# Reading a binder against an AAA ATPase, change by change

Our target is an AAA family ATPase from Actinomycetes, and the chain shown may be only one domain of it. Proteins of this family use ATP to drive mechanical work.

Target sequence: MAIETGAVVVITGVMASGKSTVAEALCARLPRSAHVRGDVFRRMIASGRVDLPPDADTEAAAQLRLRYRISAMVAEEYARAGFTAVVQDVILGDHLDGYVRSIGRPVYVVVLDPDDDAVAAREAGRG

The binder is a 64-residue minibinder.

Starting design: MEIEFEPDEPFIIKVRAELDIKDPDELLELLEYAGKRAKSPRSEHKEFAKNSKIVIIIYIKLRQ

Computed backbone of the complex, before any changes:
């Protein structure tokens, strides 16, 4: 009952953490669900899209915030219509906090983490 | 499975679990459990929970 109608479920985690698999499986188990893929909103920018890292470029950071804002609006509309909105995107850190605060409906956040060895290797490579 | 509730503003419930990625029923059960706990908070948190937006955060380590 709690997550079946009018709620938003955010499936987040680092790249390759299994978000798509989990989101699809969850949606298939729910009676009314909408799969909101954040990458769709990035790809909707037909020209002027900046694919640089957000911490390296001001416009890239602005477009990332735009993507999150649009995603939250869409999720809320589906939830208001009686669907469970299942959001799939990489939303971490302070972005996750802001994302959750922007939604006026019950929010479940599922943070997927790969096994500890894979995470440690990635972090060591980044310094 | 480690489950702990720490009230915060908004009212945040944090859950830690290890799940099989191929079994979405475990995730559904966990979400349902956490939602039920959010709707029936301990007595010391009832007034805060009534007046706050409820957020449930679940940290999942996936079994390979």
């Amino acid at each position: 009952m709690a997550i079946e109608t009018g709620a938003v479920v955010v499936i987040t985690g680092v790249m390759a953490s299994g978000k798509s698999t989990v989101a699809e499986a969850l949606c298939a188990r729910l009676p009314r669900s909408a799969h909101v893929r954040g990458d769709v909103f990035r790809r909707m920018i037909a020209s002027g899209r900046v694919d640089l890292p957000p911490d390296a470029d001001t416009e890239a950071a602005a477009q990332l915030r735009l993507r999150y804002r649009i995603s939250a609006m869409v999720a809320e509309e589906y939830a208001r219509a009686g669907f469970t909105a299942v959001v799939q995107d990489v939303i971490l850190g302070d972005h996750l906090d802001g994302y959750v605060r922007s939604i006026g409906r019950p929010v479940y956040v599922v943070v997927l983490d790969p096994d500890d060895d894979a995470v440690a290797a990635r972090e060591a490579g980044r310094g | 499975m480690e489950i702990e509730f720490e009230p915060d503003e908004p009212f945040i419930i944090k859950v830690r679990a290890e799940l099989d990625i191929k079994d979405p029923d475990e995730l559904l059960e966990l979400l349902e459990y956490a939602g039920k706990r959010a709707k029936s908070p301990r007595s010391e948190h009832k007034e805060f929970a009534k007046n706050s937006k409820i957020v449930i955060i679940i940290y999942i380590k996936l079994r390979q």

Every structure here is modelled and every verdict is computed; nobody has measured whether any of these designs binds.

The site joins a strand, Val107 to Leu112 on the target, to neighboring helices that offer Leu26, Arg29 and Val100. The binder's third strand, around residues 54 to 62, pairs with that target strand through backbone hydrogen bonds. Its first helix lies over the target's Ile3, Leu26 and Arg29. Each trial starts from the incumbent, the best design so far.

## Trial 1: leucine 31 to methionine, tyrosine 59 to aspartate

With these two changes the modelled interface holds level, and the incumbent stays. On the binder's helix, Leu31 packs against the target's Ile3, Leu26 and Tyr108; Met31 keeps all three and adds Val9. On the third strand, Tyr59 packs on the target's Val111, which Asp59 scarcely reaches. A short, charged side chain is probably a poor partner for valine, but the pair is tested only together.

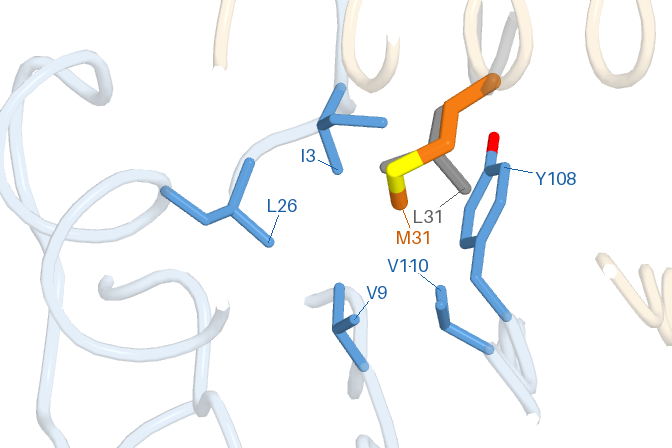
Leucine 31 to methionine, with the old side chain in gray, the new one in orange and the target's Ile3, Val9, Leu26, Tyr108 and Val110 in blue. These views use one predicted model apiece and draw its polar contacts as dashes; the text goes by what most predictions agree on, which may be fewer bonds.

## Trial 2: aspartate 25 to glutamate, glutamate 32 to serine, leucine 62 to isoleucine

Again the modelled interface neither improves nor deteriorates, so the incumbent stays. Glu25 keeps the salt bridge that Asp25 makes with the target's Arg29, presumably because the negative charge is retained. Glu32 only grazes the target's Ala2 and Ile3, and Ser32 has no steady contact. Near the strand's end, Leu62 packs on the target's Leu112, while Ile62 makes only light contact with it and Ser17. The binder's Leu27 also loses Val110.

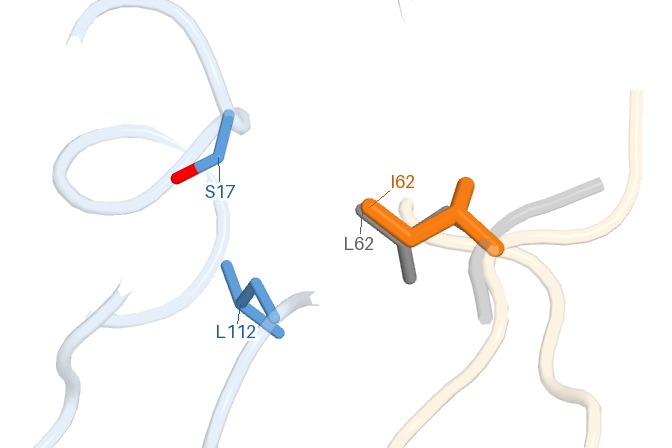
Leucine 62 to isoleucine, near the target's Ser17 and Leu112.

## Trial 3: glutamate 9 to serine, isoleucine 21 to arginine, lysine 53 to arginine

The modelled interface deteriorates, and the incumbent stays. In that incumbent, Glu9 brushes the target's Arg101, Ile21 packs on the target's Thr21 and Val22, and the side chain of Lys53 hydrogen-bonds to the backbone of Val100 and Ile103. For the changed binder the model settles on no trustworthy placement, so the new contacts can't be read. Putting a charge where Ile21 meets Val22 may contribute, but nothing here separates the three changes.

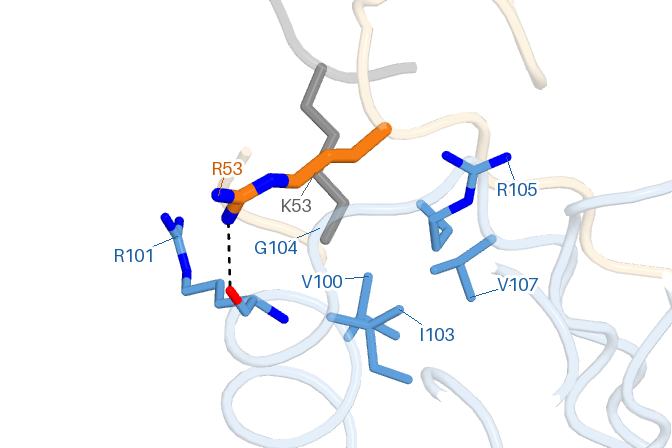
Lysine 53 to arginine, near the target's Val100, Arg101, Ile103, Gly104, Arg105 and Val107.

## Trial 4: lysine 39 to arginine, isoleucine 60 to valine

The modelled interface improves, and this design becomes the incumbent. On the helix, Lys39 only skims the target's Met1 and Ala2, whereas Arg39 packs on Met1. On the strand, Val60 preserves what Ile60 had: packing on Val110 and Leu112, and backbone bonds with Val111 and Asp113. Glu9 also gains a backbone hydrogen bond to Arg101. Valine is smaller but still hydrophobic, which probably lets it keep this role; the credit remains shared.

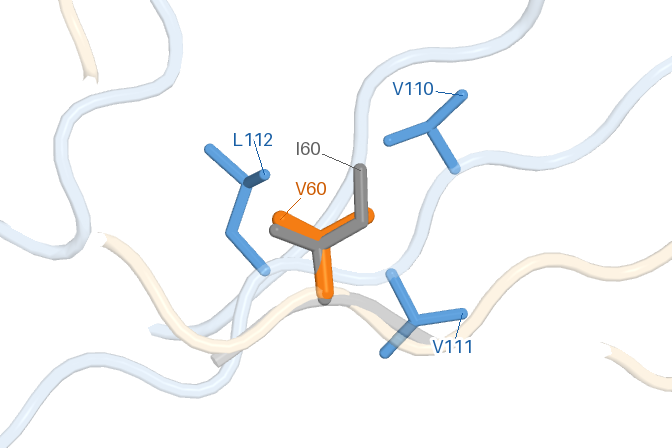
Isoleucine 60 to valine, beside the target's Val110, Val111 and Leu112.

## Trial 5: proline 7 to glutamate, isoleucine 21 to arginine, isoleucine 54 to methionine

This time the modelled interface stays about even, and the incumbent is kept. The binder's Ile21 packs on the target's Thr21; Arg21 finds no steady partner. Position 7 touches nothing before or after. Ile54 lightly meets Val107, and Met54 adds an equally light touch on Pro106. Elsewhere, Glu9 loses its backbone bond to Arg101, Leu28 its packing on Arg29, and Arg39 its packing on Met1. The contacts don't explain why the ranking holds despite those losses.

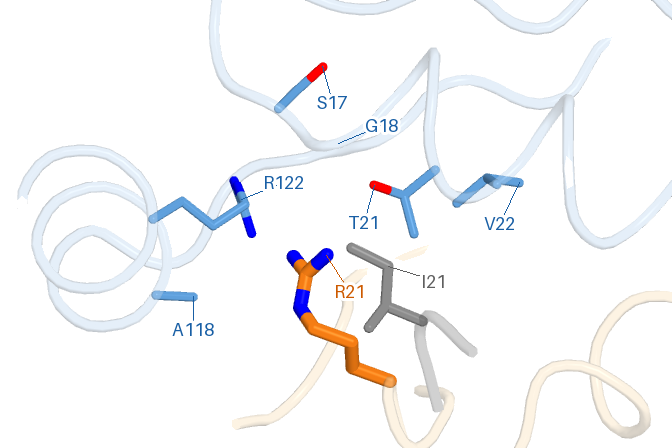
Isoleucine 21 to arginine, near the target's Ser17, Gly18, Thr21, Val22, Ala118 and Arg122.

## Trial 6: aspartate 8 to leucine, lysine 36 to glutamate, isoleucine 57 to tyrosine

The modelled interface improves, and all three changes are carried forward. Positions 8 and 36 have no steady target contact in either version. On the third strand, Ile57 packs on the target's Val109; Tyr57 keeps that and reaches Leu96 too, plausibly because its aromatic side chain is larger. Leu28 gains Ile3, while Glu9 loses its backbone bond to Arg101, Arg39 loses Met1 and Val60 loses Val110. The trial can't say which change matters most.

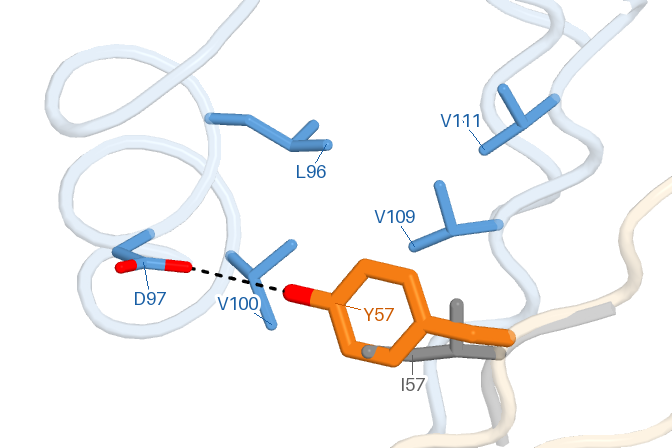
Isoleucine 57 to tyrosine, near the target's Leu96, Asp97, Val100, Val109 and Val111.

## Trial 7: proline 41 to isoleucine, serine 52 to alanine, isoleucine 58 to phenylalanine

Here the modelled interface improves again, giving a new incumbent. Positions 41 and 52 stay clear of the target. Phe58 keeps the backbone bonds of Ile58 with Val109 and Val111, and adds packing on Tyr108 and Val110; a bigger hydrophobic ring likely helps it cover them. Meanwhile, Lys53 packs on Arg105, Ile54 gains backbone pairing with Val107, and Tyr59 reaches Pro114. Phe58 has the clearest new contacts, not proven sole credit.

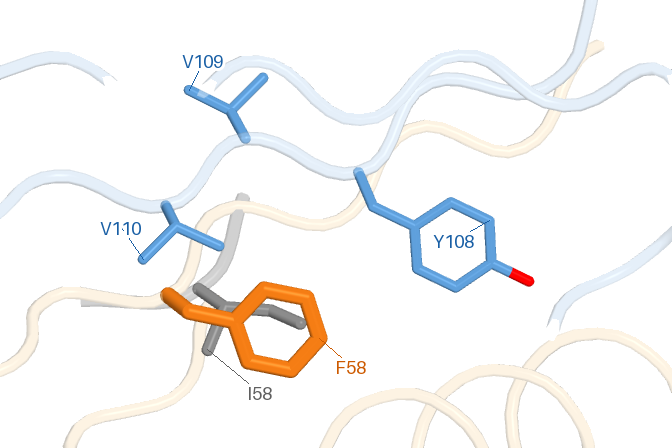
Isoleucine 58 to phenylalanine, against the target's Tyr108, Val109 and Val110.

## Trial 8: isoleucine 54 to leucine, valine 60 to methionine

The modelled interface deteriorates sharply, so the incumbent stands. Ile54 pairs through its backbone with the target's Val107; Leu54 merely grazes it. Met60 keeps Val110 and the backbone bonds with Val111 and Asp113, but loses Leu112. Lys53 also loses Arg105, and Phe58 loses Tyr108, despite new packing by Leu27 on Leu26 and Ala34 on Tyr108. Methionine's longer side chain may suit position 60 less well than valine, though position 54 changes too.

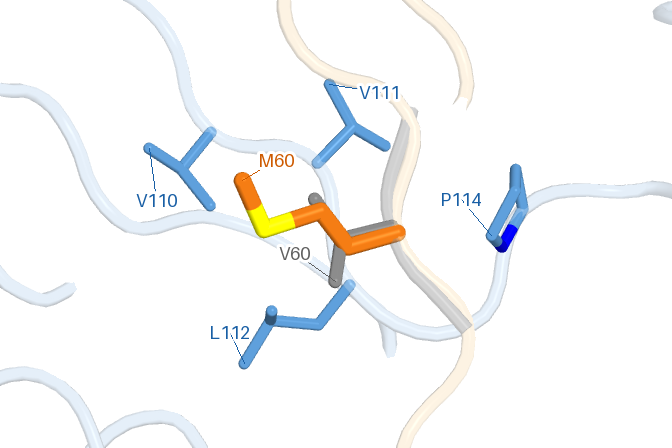
Valine 60 to methionine, near the target's Val110, Val111, Leu112 and Pro114.

## Trial 9: proline 7 to glutamate, isoleucine 13 to phenylalanine

The modelled interface improves, and both changes join the incumbent. Neither residue has a steady target contact before or after. Elsewhere Phe58 gains Val109, while Lys53 loses Arg105 and Tyr57 loses Leu96. That mixed exchange doesn't explain the result; an effect within the binder is possible, but the contacts can't show it.

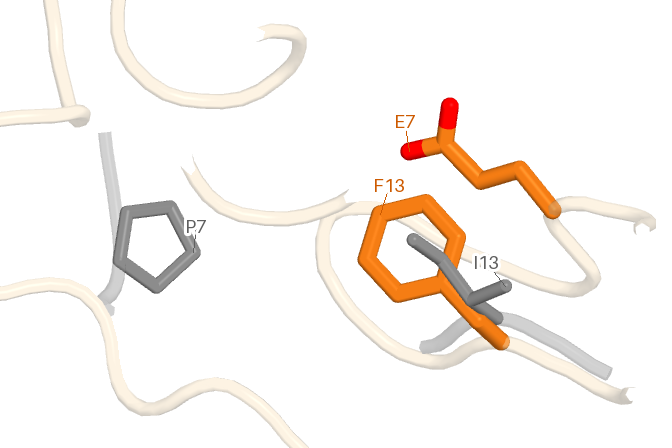
Proline 7 to glutamate and isoleucine 13 to phenylalanine, with no target residue close enough to be drawn.

## Trial 10: tyrosine 57 to phenylalanine, phenylalanine 58 to tyrosine

Swapping these two aromatics makes the modelled interface deteriorate badly, and the incumbent stays. Yet Phe57 keeps Val109 and even adds Leu96, while Tyr58 retains every listed contact of Phe58. Val60 gains Val110; Leu28 loses Ile3, and Arg39 loses its salt bridge with the target's Glu4. One possible cost is the polar hydroxyl that tyrosine brings to position 58, beside valines, but the contacts alone don't account for so large a drop.

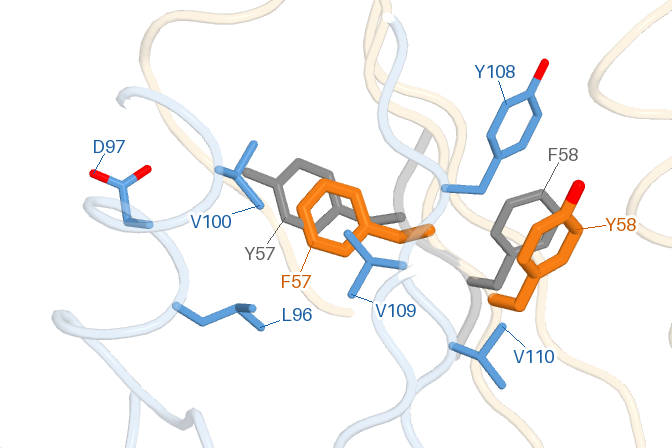
Phenylalanine 58 to tyrosine and tyrosine 57 to phenylalanine, near the target's Leu96, Asp97, Val100, Tyr108, Val109 and Val110.

## Trial 11: glutamate 32 to leucine, isoleucine 56 to tyrosine, leucine 62 to asparagine

The modelled interface is far worse for this trio, which is set aside. Leu32 extends Glu32's packing on Ala2 to Met1 and Ile3. Tyr56 keeps Tyr108 and the backbone bond with Val109, but loses the one with Val107. Asn62 gives up Leu112, as a polar side chain plausibly would. Ile54 also loses its backbone pairing with Val107, Arg39 its hydrogen bond to Tyr108, and Phe58 its packing on Val109. New contacts by Pro24, Ala34 and Tyr57 don't rescue the ranking.

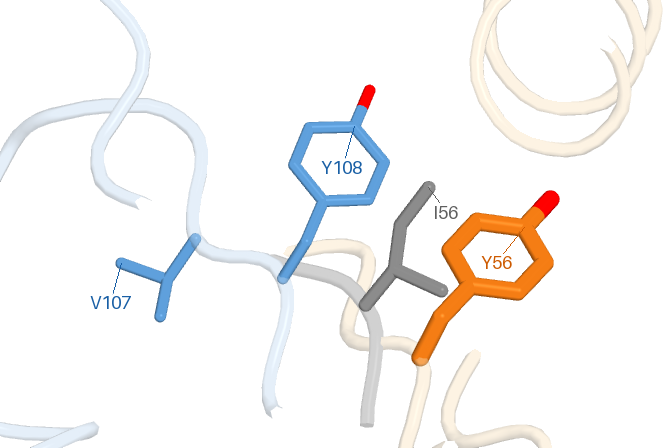
Isoleucine 56 to tyrosine, beside the target's Val107 and Tyr108.

## Trial 12: leucine 28 to valine, arginine 39 to phenylalanine, phenylalanine 58 to tyrosine

A large deterioration in the modelled interface leaves the incumbent in place. Val28 trades the target's Ile3 and Leu26 for Arg29. Phe39 packs on Ala2 but gives up Arg39's packing and salt bridge with Glu4 and its hydrogen bond to Tyr108; without a positive charge, it can't answer Glu4 in kind. Tyr58 again keeps Phe58's listed contacts. Leu27 gains Val22, but Glu32 leaves Ala2 and comes near the like-charged Glu4.

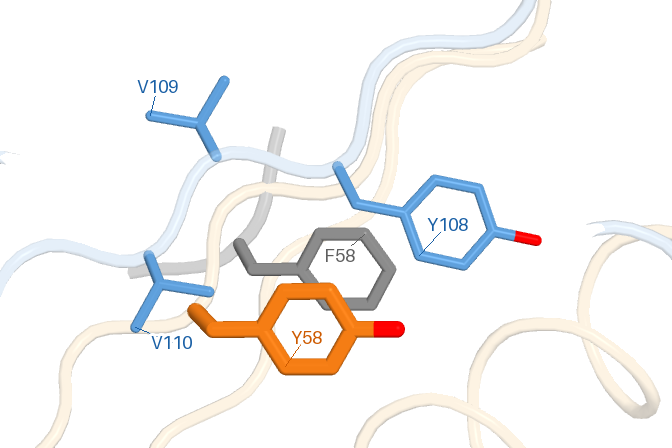
Phenylalanine 58 to tyrosine, against the target's Tyr108, Val109 and Val110.

## Trial 13: arginine 39 to glutamine, isoleucine 54 to proline, tyrosine 59 to tryptophan

The modelled interface deteriorates greatly, and the incumbent remains. Gln39, being neutral, can't replace Arg39's salt bridge with Glu4, and it only skims Met1. Pro54 keeps the backbone bond with Val107 and packs on Met1; Trp59 still packs on Val111. Phe58 loses Val109, Leu27 exchanges Val110 for Leu26, and Glu32 again leaves Ala2 for the neighborhood of Glu4. The three changes can't be ranked by blame.

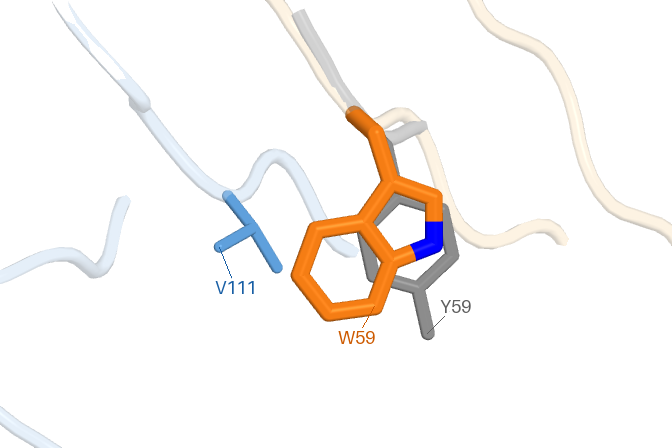
Tyrosine 59 to tryptophan, beside the target's Val111.

## Trial 14: glutamate 29 to methionine, tyrosine 57 to isoleucine, tyrosine 59 to isoleucine

Once more the modelled interface is much worse, and nothing is carried forward. Position 29 touches nothing either way. Ile57 keeps Val109, and Ile59 keeps Val111 while adding Asp113, so the changed residues' own contacts don't explain the fall. The visible losses lie elsewhere: Arg39's hydrogen bond to Tyr108, and backbone pairing of Ile54 and Ile56 with Val107. Pro24, Leu27 and Ala34 gain packing on Arg29, Leu26 and Tyr108.

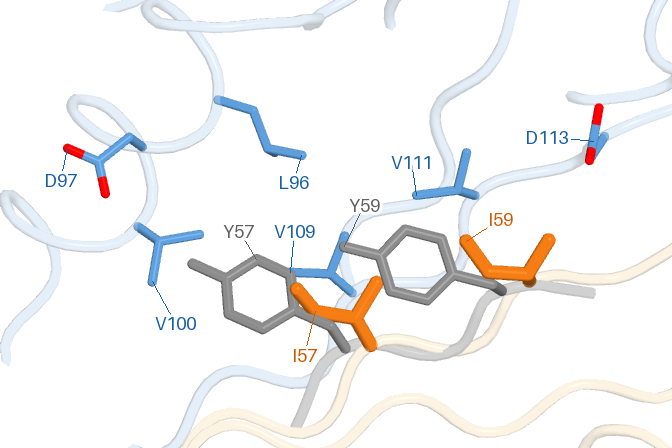
Tyrosine 59 to isoleucine and tyrosine 57 to isoleucine, near the target's Leu96, Asp97, Val100, Val109, Val111 and Asp113.

## Trial 15: isoleucine 12 to threonine, glutamate 36 to tryptophan, serine 43 to alanine

The modelled interface improves, and the incumbent changes hands. None of the three positions steadily touches the target, before or after. Pro24 gains packing on Arg29, but Arg39 loses its salt bridge with Glu4, and Glu6 sits near the like-charged Glu123. These contacts don't explain the gain.

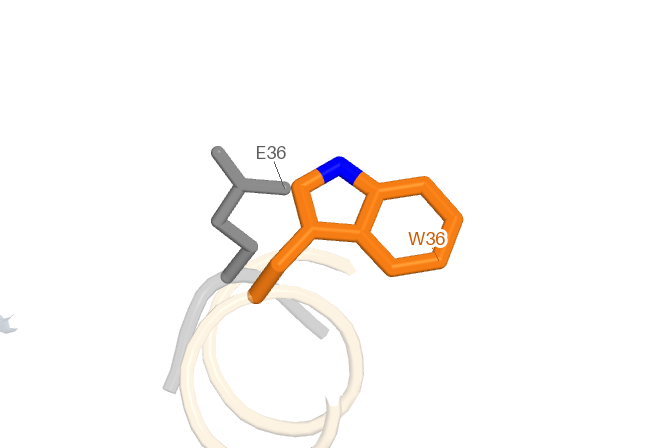
Glutamate 36 to tryptophan, with no target residue close enough to be drawn.

## Trial 16: glutamate 9 to tryptophan, arginine 16 to methionine, isoleucine 56 to tyrosine

The modelled interface deteriorates heavily, and the incumbent holds. Arg16 forms a salt bridge with the target's Asp116; uncharged Met16 can't. Tyr56 keeps Tyr108 and the backbone bond with Val109, but again loses the one with Val107. Trp9 finds no steady contact. Lys14 also loses its packing and salt bridge with Glu123, Glu6 is no longer close to Glu123, and Ala34 gains Tyr108.

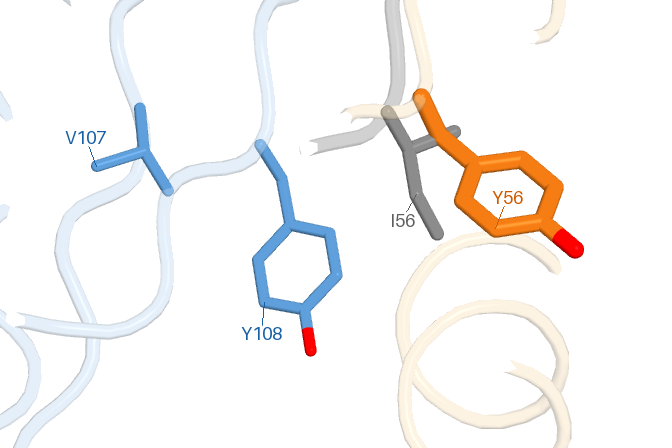
Isoleucine 56 to tyrosine, beside the target's Val107 and Tyr108.

## The overall best

The design from trial 15 finishes as the overall best, with a modelled interface far better than the start's.

Final design: MEIEFEELEPFTFKVRAELDIKDPDELLELLEYAGWRARSIRAEHKEFAKNAKIVIYFYVKLRQ

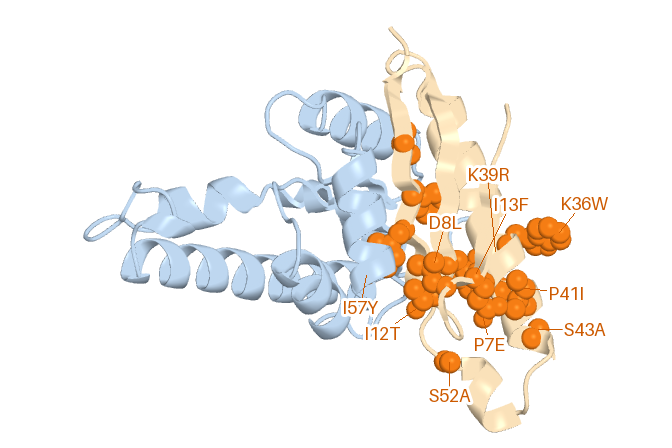
The whole final complex, with the target in pale blue, the binder in pale orange and the side chains that differ from the start as orange spheres.

## What this target wants from a binder

The predictions favor a strand that stays paired with the target's Val107 to Asp113. Isoleucine at 56 serves that pairing: both trials of tyrosine there lose the bond with Val107 and fare far worse, though always in company. Position 54 tolerates methionine early on, but leucine and proline come with large losses later.

Along the same strand, tyrosine at 57 and phenylalanine at 58 arrive with improvements, and every later replacement sits in a much worse design. At 58, avoid tyrosine even though its contacts look intact. Valine suits 60 and leucine suits 62, facing Leu112; asparagine at 62 is a doubtful choice.

On the helix, hydrophobic side chains at 28 and 31 cover Ile3 and Leu26, and methionine is tolerated at 31. An acid at 25 answers Arg29. Arginine at 39 suits the edge near Ala2 and Glu4, while phenylalanine and glutamine both accompany large losses. Positive charge also fits at 14 and 16, facing Glu123 and Asp116.

In the loops, keep Lys53 for the backbone of Val100 and Ile103, and isoleucine at 21, where arginine never helps. Finally, leave room for changes away from the interface: two trials improve the prediction without touching the target, for reasons the contacts don't reveal.